# Design review: a nanobody against a Flammeovirgaceae PD(D/E)XK endonuclease domain-containing protein

Target sequence: MTTIRKGRIGELEVTQDLLKKGWNVYSPVVDDHGIDLVAEKGNITHHIQVKTKRPSKGKTSIEVVIRIPSKADYLAVPLAMHKCVCYIPVDVSVESFKNKKSIALAFKKSKNGQVVDRNWYEDYLELPE

Starting nanobody (VHH): DVQLQESGGGLVQAGGSLRLSCAASGSISRFNSMGWWRQAPGKEREFVARIFRSGRTYLADSVKGRFTISIDSAENTLALQMNRLKPEDTAVYYCFAQLARDYWGQGTQVTVSS

The site on the target, a PD(D/E)XK endonuclease domain-containing protein from a Flammeovirgaceae bacterium, took in helical stretches at S93–S96 and E122–Y124, strand residues Y74 and P89, and neighbouring loops. It mixed nonpolar and aromatic surface (target P89, V94, Y124 and P128) with acidic side chains (target D73, D91, D117 and D123). The nanobody's CDR2 lay mainly along target V116–Y124, while CDR3 met target D73, Y74, P128 and the P89–V94 stretch.

All structures and binding outcomes here were computed predictions, not measurements. Numbering is sequential along each chain rather than by an antibody scheme, and residues belong to the binder unless marked as the target's. Each mutant was built from and compared with the incumbent, the best design up to that point.

## 1. Q98R

Computationally, the binder carrying Q98R bound less favourably than the starting design, which remained the incumbent. Q98 in CDR3 had rested against target P89, and the mutant could not be placed reliably. A longer, charged side chain may have been a poor match for the nonpolar proline ring.

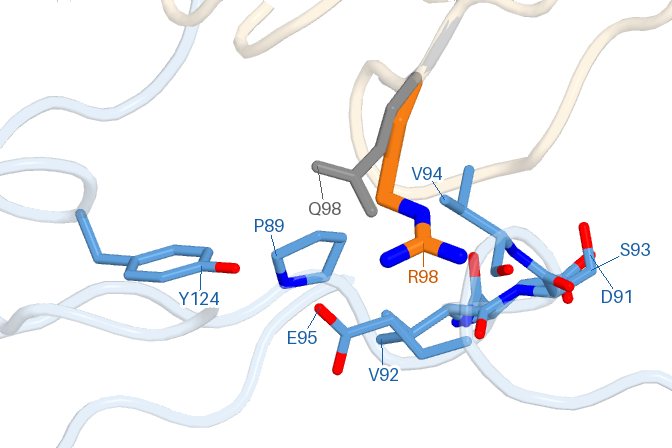
Q98R overlaid on the incumbent's pose near target P89, D91 and Y124, with the old side chain gray, the new one orange and target residues blue. Only one of the repeated predictions is pictured each time, with dashes for its possible hydrogen bonds; the discussion ignores those that don't recur across predictions.

## 2. F52R/A100I

The binder was modified through F52R/A100I, and its predicted affinity fell. F52 in CDR2 had lain against target D123 and Y124. A100 in CDR3 had touched target D73 and Y74, hydrogen-bonding to the latter through its backbone. No dependable pose emerged, and either lost aromatic packing or crowding at position 100 could have been responsible.

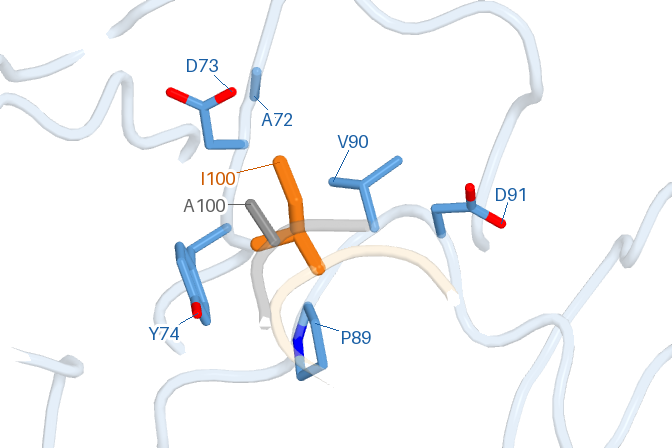
A100I overlaid on the incumbent's pose near target D73, Y74 and D91.

## 3. R30K/Y58D

For R30K/Y58D, the predicted outcome was a loss of affinity. R30 in CDR1 had only grazed target P128 and E129, whereas Y58 in CDR2 had covered target V116–R118 and hydrogen-bonded to the backbone of target D117. The mutant's placement was uncertain. Y58D seemed the likelier cause, since it replaced a broad ring with a carboxylate beside an acidic target residue.

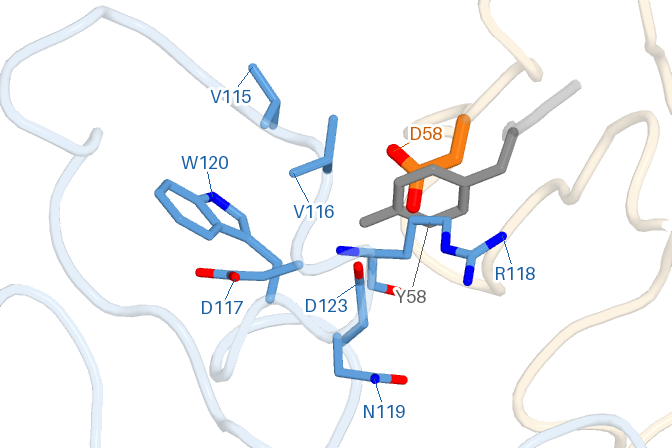
Y58D beside target V116, D117 and R118.

## 4. R50N/D102N

In the modelling, R50N/D102N bound less well than the incumbent. R50 in CDR2 had leaned on target V94. D102 in CDR3 had hydrogen-bonded to the side chain and backbone of target S93, while sitting near the like charge of target D91. Asparagine should have eased that repulsion, but any benefit was apparently outweighed, perhaps by shortening R50. There was no reliable pose to settle the question.

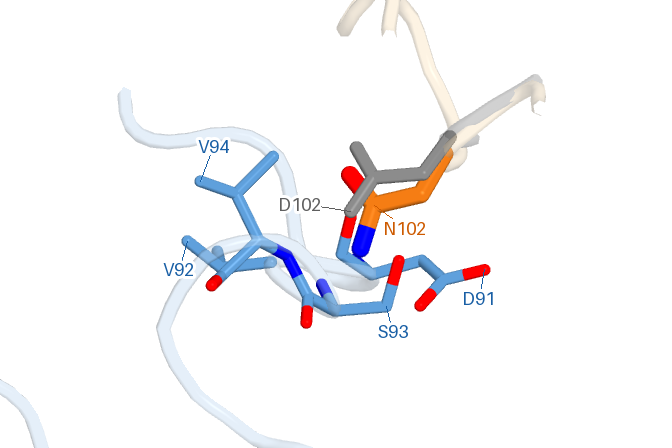
D102N overlaid on the incumbent's pose beside target D91–V94.

## 5. S54T/Y58L

With S54T/Y58L introduced into CDR2, predicted affinity rose, and the mutant became the incumbent. T54 kept the serine's hydrogen bond to target D123 and added packing against it, plausibly through its extra methyl group. L58 still lay against target D117 and R118, though it gave up the tyrosine's hydrogen bond and its contact with target V116.

Elsewhere, R56 gained a hydrogen bond to the backbone of target R118, and D102 settled against target D91, bonding to it through its own backbone. The tyrosine was therefore dispensable in this setting, but neither substitution could be credited alone.

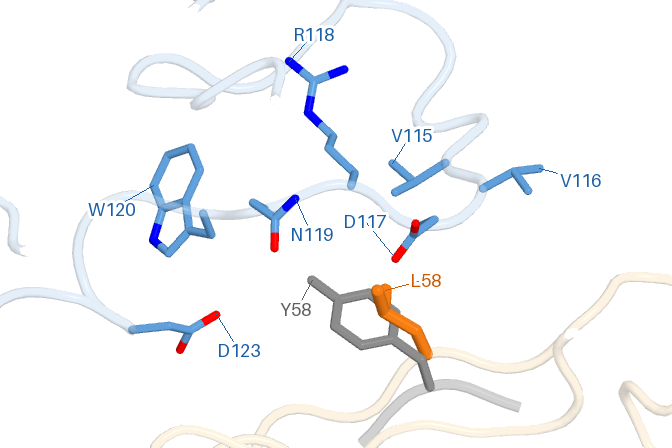
Y58L beside target V116, D117 and R118.

## 6. R30Q/T54L

The prediction for R30Q/T54L was a large loss of affinity. R30 had merely brushed target P128, while T54 had both packed against and hydrogen-bonded to target D123. The mutant gave no trustworthy pose. Leucine is bulkier and has no hydroxyl, which suggested that position 54 suited a small hydrogen-bond donor.

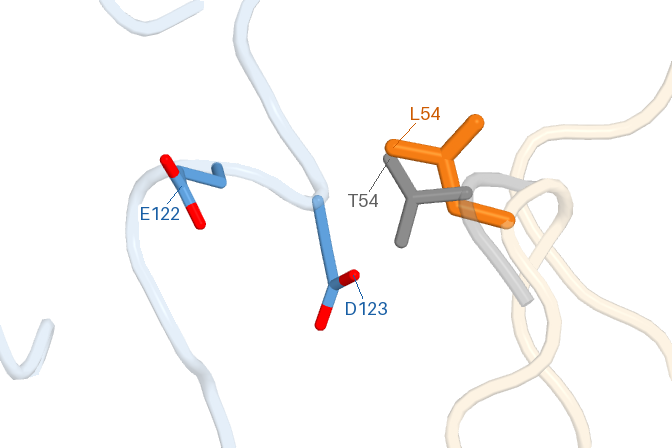
T54L beside target E122 and D123.

## 7. N32L/L99I

Computationally, N32L/L99I bound far less favourably than the incumbent. N32 in CDR1 had hydrogen-bonded to target Y74 and touched target P89, and L99 in CDR3 had rested on target P128. Leucine removed the amide at position 32, and isoleucine moved the branch at 99 closer to the backbone. Either shape may have fitted poorly, but the modelled complex was too uncertain to tell.

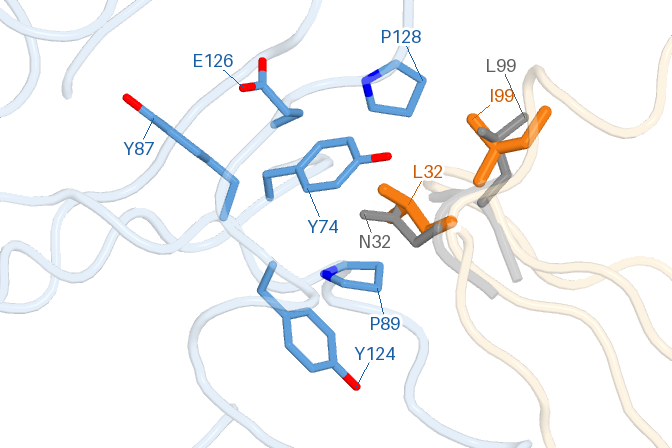
N32L/L99I among target Y74, P89, Y124 and P128.

## 8. R56N/D102R

The binder received R56N/D102R, and its predicted affinity fell sharply. R56 in CDR2 had formed a salt bridge with target D123 and a hydrogen bond to the backbone of target R118. D102 had fitted against target D91 and V94. The mutant could not be positioned with confidence. Asparagine lacked the charge for the salt bridge, and arginine may have been too long for position 102 despite complementing target D91.

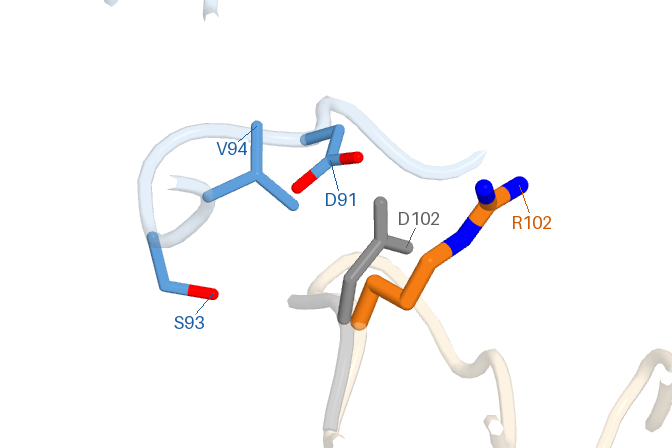
D102R overlaid on the incumbent's pose beside target D91, S93 and V94.

## 9. F52Q/R56Q

For F52Q/R56Q, the computed outcome was a large loss of affinity. The substitutions removed the ring that had lain against target D123 and Y124, along with the arginine that had linked target D123 and R118. No reliable pose was found. Glutamine offers neither an aromatic face nor a charge, so both changes may have loosened CDR2's hold.

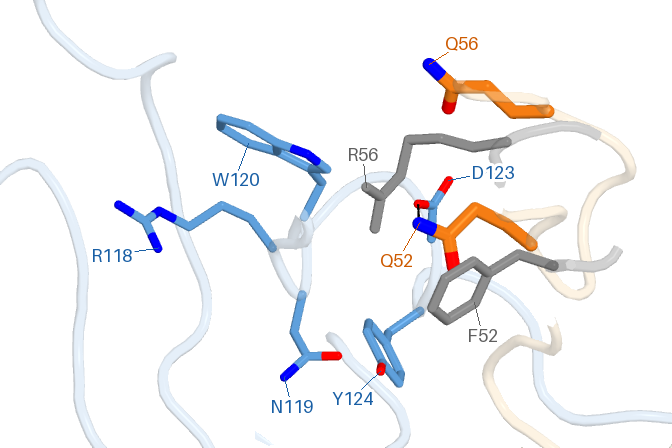
F52Q/R56Q near target R118, D123 and Y124.

## 10. R53K/A100R

As modelled, R53K/A100R bound less favourably than the incumbent. Position 53 in CDR2 stayed at the fringe, just reaching target P128. R100 gained a salt bridge with target D73 but lost the alanine's packing and backbone hydrogen bond with target Y74. The hydrogen bonds from N32 to target Y74 and from the D102 backbone to target D91 also disappeared. The new charge pair apparently did not repay the close fit that alanine had allowed.

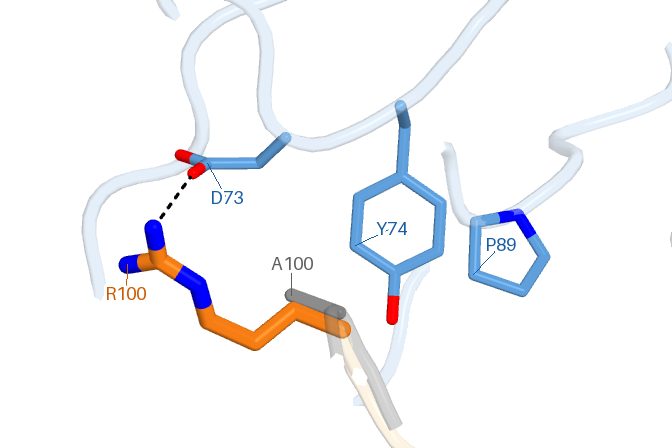
A100R beside target D73, Y74 and P89.

## 11. N32V

The binder was changed through N32V alone, and its predicted affinity rose greatly, making this mutant the incumbent. Valine gave up the hydrogen bond to target Y74, kept the contact with target P89 and added one with target Y124. Elsewhere, R50 gained a hydrogen bond to target N119, and W104 came to rest on target V94.

A compact nonpolar side chain probably suited the proline and tyrosine rings better than an amide did. Leucine here had fared badly alongside L99I, so either valine's smaller, β-branched shape mattered or that earlier loss came from position 99.

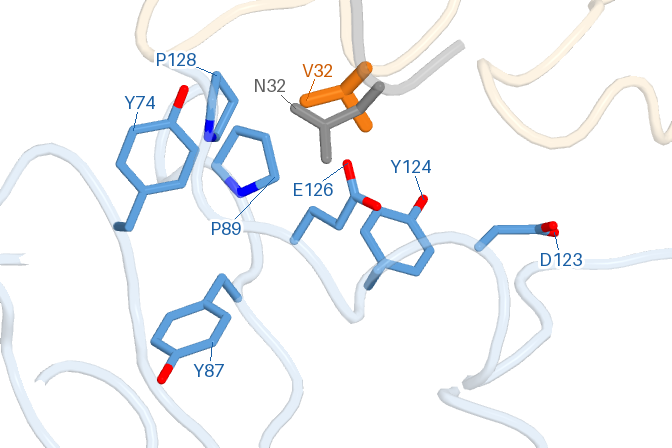
N32V among target Y74, P89, Y124 and P128.

## 12. R101S

The predicted result of R101S was a large loss of affinity. R101 in CDR3 had only skimmed target D91, and serine made no lasting contact. Farther away, W37 lost its packing against target S96, and R50 lost a salt bridge with target E95 and its hydrogen bond to target N119, although R56 gained packing against target D123. The contacts at position 101 itself did not explain so large a drop.

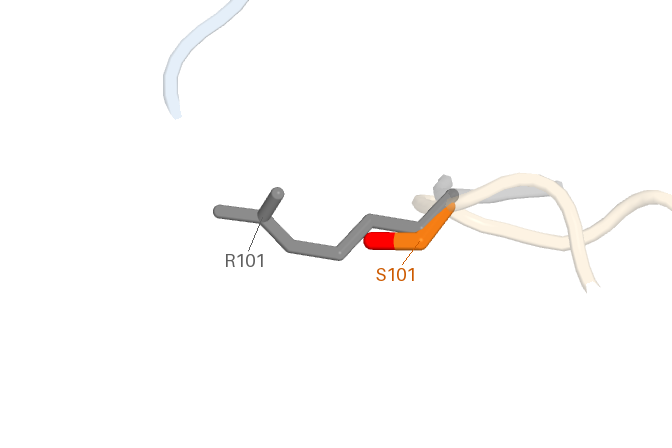
R101S with the incumbent overlaid on the mutant's pose and no target residue close enough to draw.

## 13. L58R/L99W

Computationally, the binder carrying L58R/L99W bound much less well than the incumbent. R58 kept the leucine's contacts and added a salt bridge with target E95, plus hydrogen bonds to target N119 and the backbone of target D117. W99 still lay on target P128. However, the pose shifted, separating V32 from target Y124, W37 from target S96 and R50 from target E95. R58 may have competed with R50 for that glutamate, gaining local bonds at the expense of the wider fit.

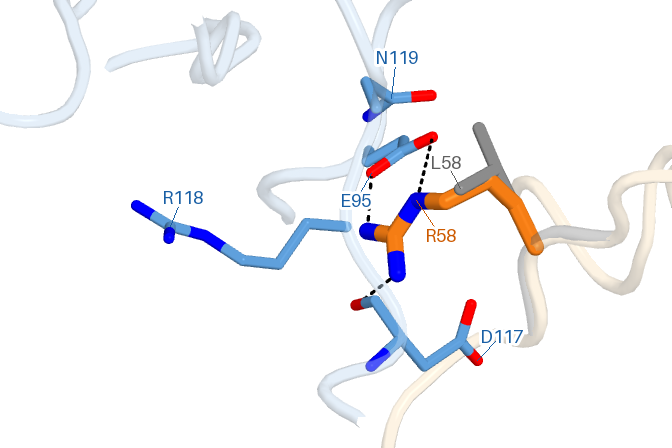
L58R near target E95 and D117–N119, with the incumbent overlaid on the mutant's pose.

## 14. R30W/D102R

With R30W/D102R in place, predicted affinity fell steeply. The binder adopted a different pose, in which position 30 grazed target Y74 instead of target P128. R102 formed a salt bridge with target D117, abandoning the aspartate's contacts with target D91, S93 and V94. As in mutant 8, arginine seemed a poor fit for that stretch, although neither mutant tested it alone.

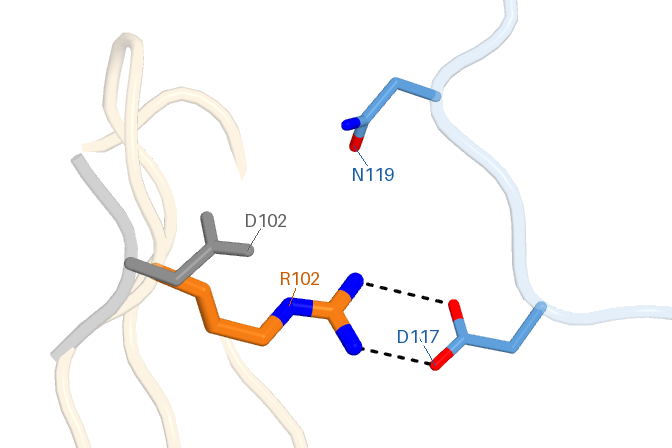
D102R near target D117 and N119, with the incumbent overlaid on the mutant's pose.

## 15. I28V/D102I

For I28V/D102I, the predicted outcome was a gain of affinity, and the mutant became the incumbent. Position 28 in CDR1 made no persistent contact before or after. I102 lost the hydrogen bonds to target S93 and V94, but kept its backbone bond to target D91 and its packing against target D91 and V94. Q98 gained a hydrogen bond to the backbone of target D91 and R56 packed against target D123, while W104 left target V94.

Removing the repulsion with target D91 while offering a nonpolar surface to target V94 was the likeliest explanation, though an indirect contribution from I28V could not be excluded.

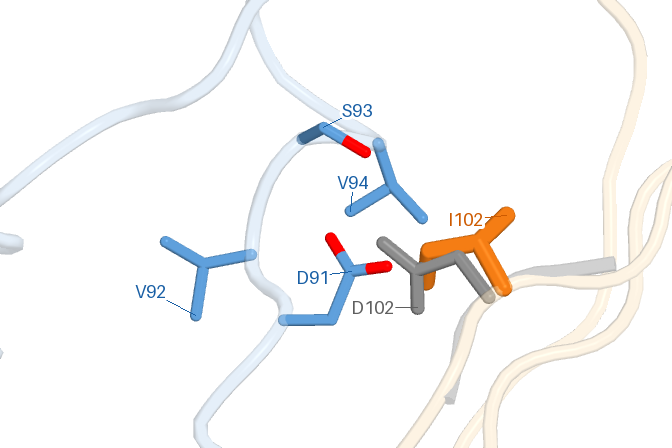
D102I beside target D91–V94.

## 16. R56A/F96Q

In the modelling, R56A/F96Q bound far less favourably than the incumbent. R56 had packed against target V115, hydrogen-bonded to the backbone of target D117 and R118, and paired with target D123. F96 in CDR3 had covered target V94. The mutant had no dependable pose, plausibly because alanine could not span those partners and glutamine was a poorer neighbour for a valine.

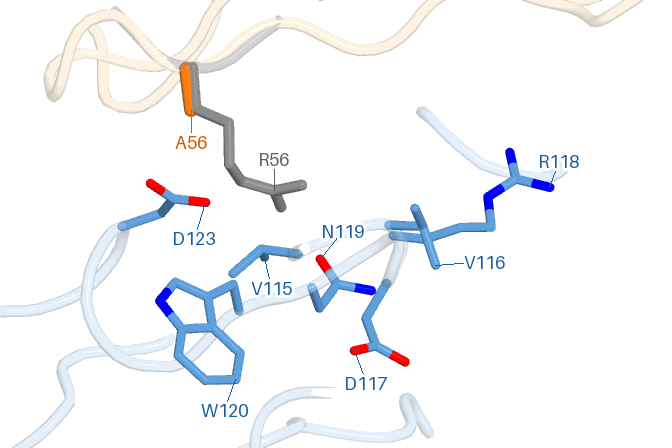
R56A overlaid on the incumbent's pose near target V115, D117, R118 and D123.

## 17. R30I/R101Y

The binder was modified through R30I/R101Y, and its predicted affinity fell. I30 lost the arginine's faint contact with target P128. Y101 left the vicinity of target D91 to lie against target I44 and hydrogen-bond to the backbone of target T45. The pose shifted, moving W37 from target S96 to target V92 and taking V32 off target P89 and Y124. The tyrosine may have drawn the binder away from its better contacts.

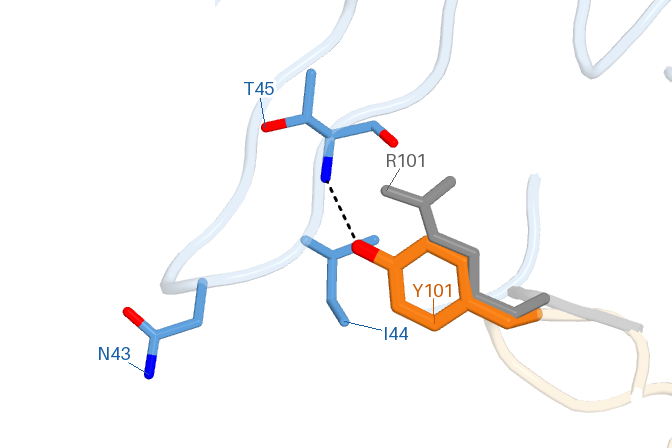
R101Y near target N43–T45, with the incumbent overlaid on the mutant's pose.

## The final design

The best design was mutant 15, which carried I28V/N32V/S54T/Y58L/D102I relative to the start. It was predicted to bind far better than the starting nanobody, and its interface was modelled with confidence.

Final sequence: DVQLQESGGGLVQAGGSLRLSCAASGSVSRFVSMGWWRQAPGKEREFVARIFRTGRTLLADSVKGRFTISIDSAENTLALQMNRLKPEDTAVYYCFAQLARIYWGQGTQVTVSS

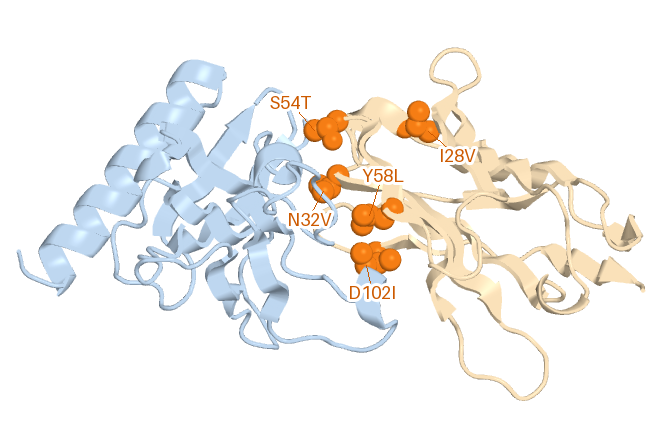
The whole final complex, with the target pale blue, the binder pale orange and the side chains that differ from the start as orange spheres.

## What this target wants from a binder

The predictions favoured modestly sized nonpolar side chains: valine at 32 against target P89, Y124 and P128, leucine at 58 against target R118, and isoleucine at 102 against target D91 and V94. Of these, only the gain from V32 was isolated.

Around target D123, they favoured an aromatic ring at 52, a small hydroxyl-bearing residue at 54 and arginine at 56. Every mutant that replaced R56 was predicted to bind far worse, though each carried a second substitution. In CDR3, the best model kept F96 on target V94, Q98 on target P89, L99 on target P128 and a small A100 against target D73 and Y74. R50 paired with target E95, and framework residues W37 and R45 met target F97. R101 was worth keeping despite its slight direct contact.

The predictions did not favour adding arginine simply because the site carried acidic residues. Mutants with it at 52, 58, 98, 100 or 102 all lost ground, even when a new salt bridge formed. Aspartate at 58 and leucine at 54 also accompanied predicted losses, as did new contacts that came with a displaced pose.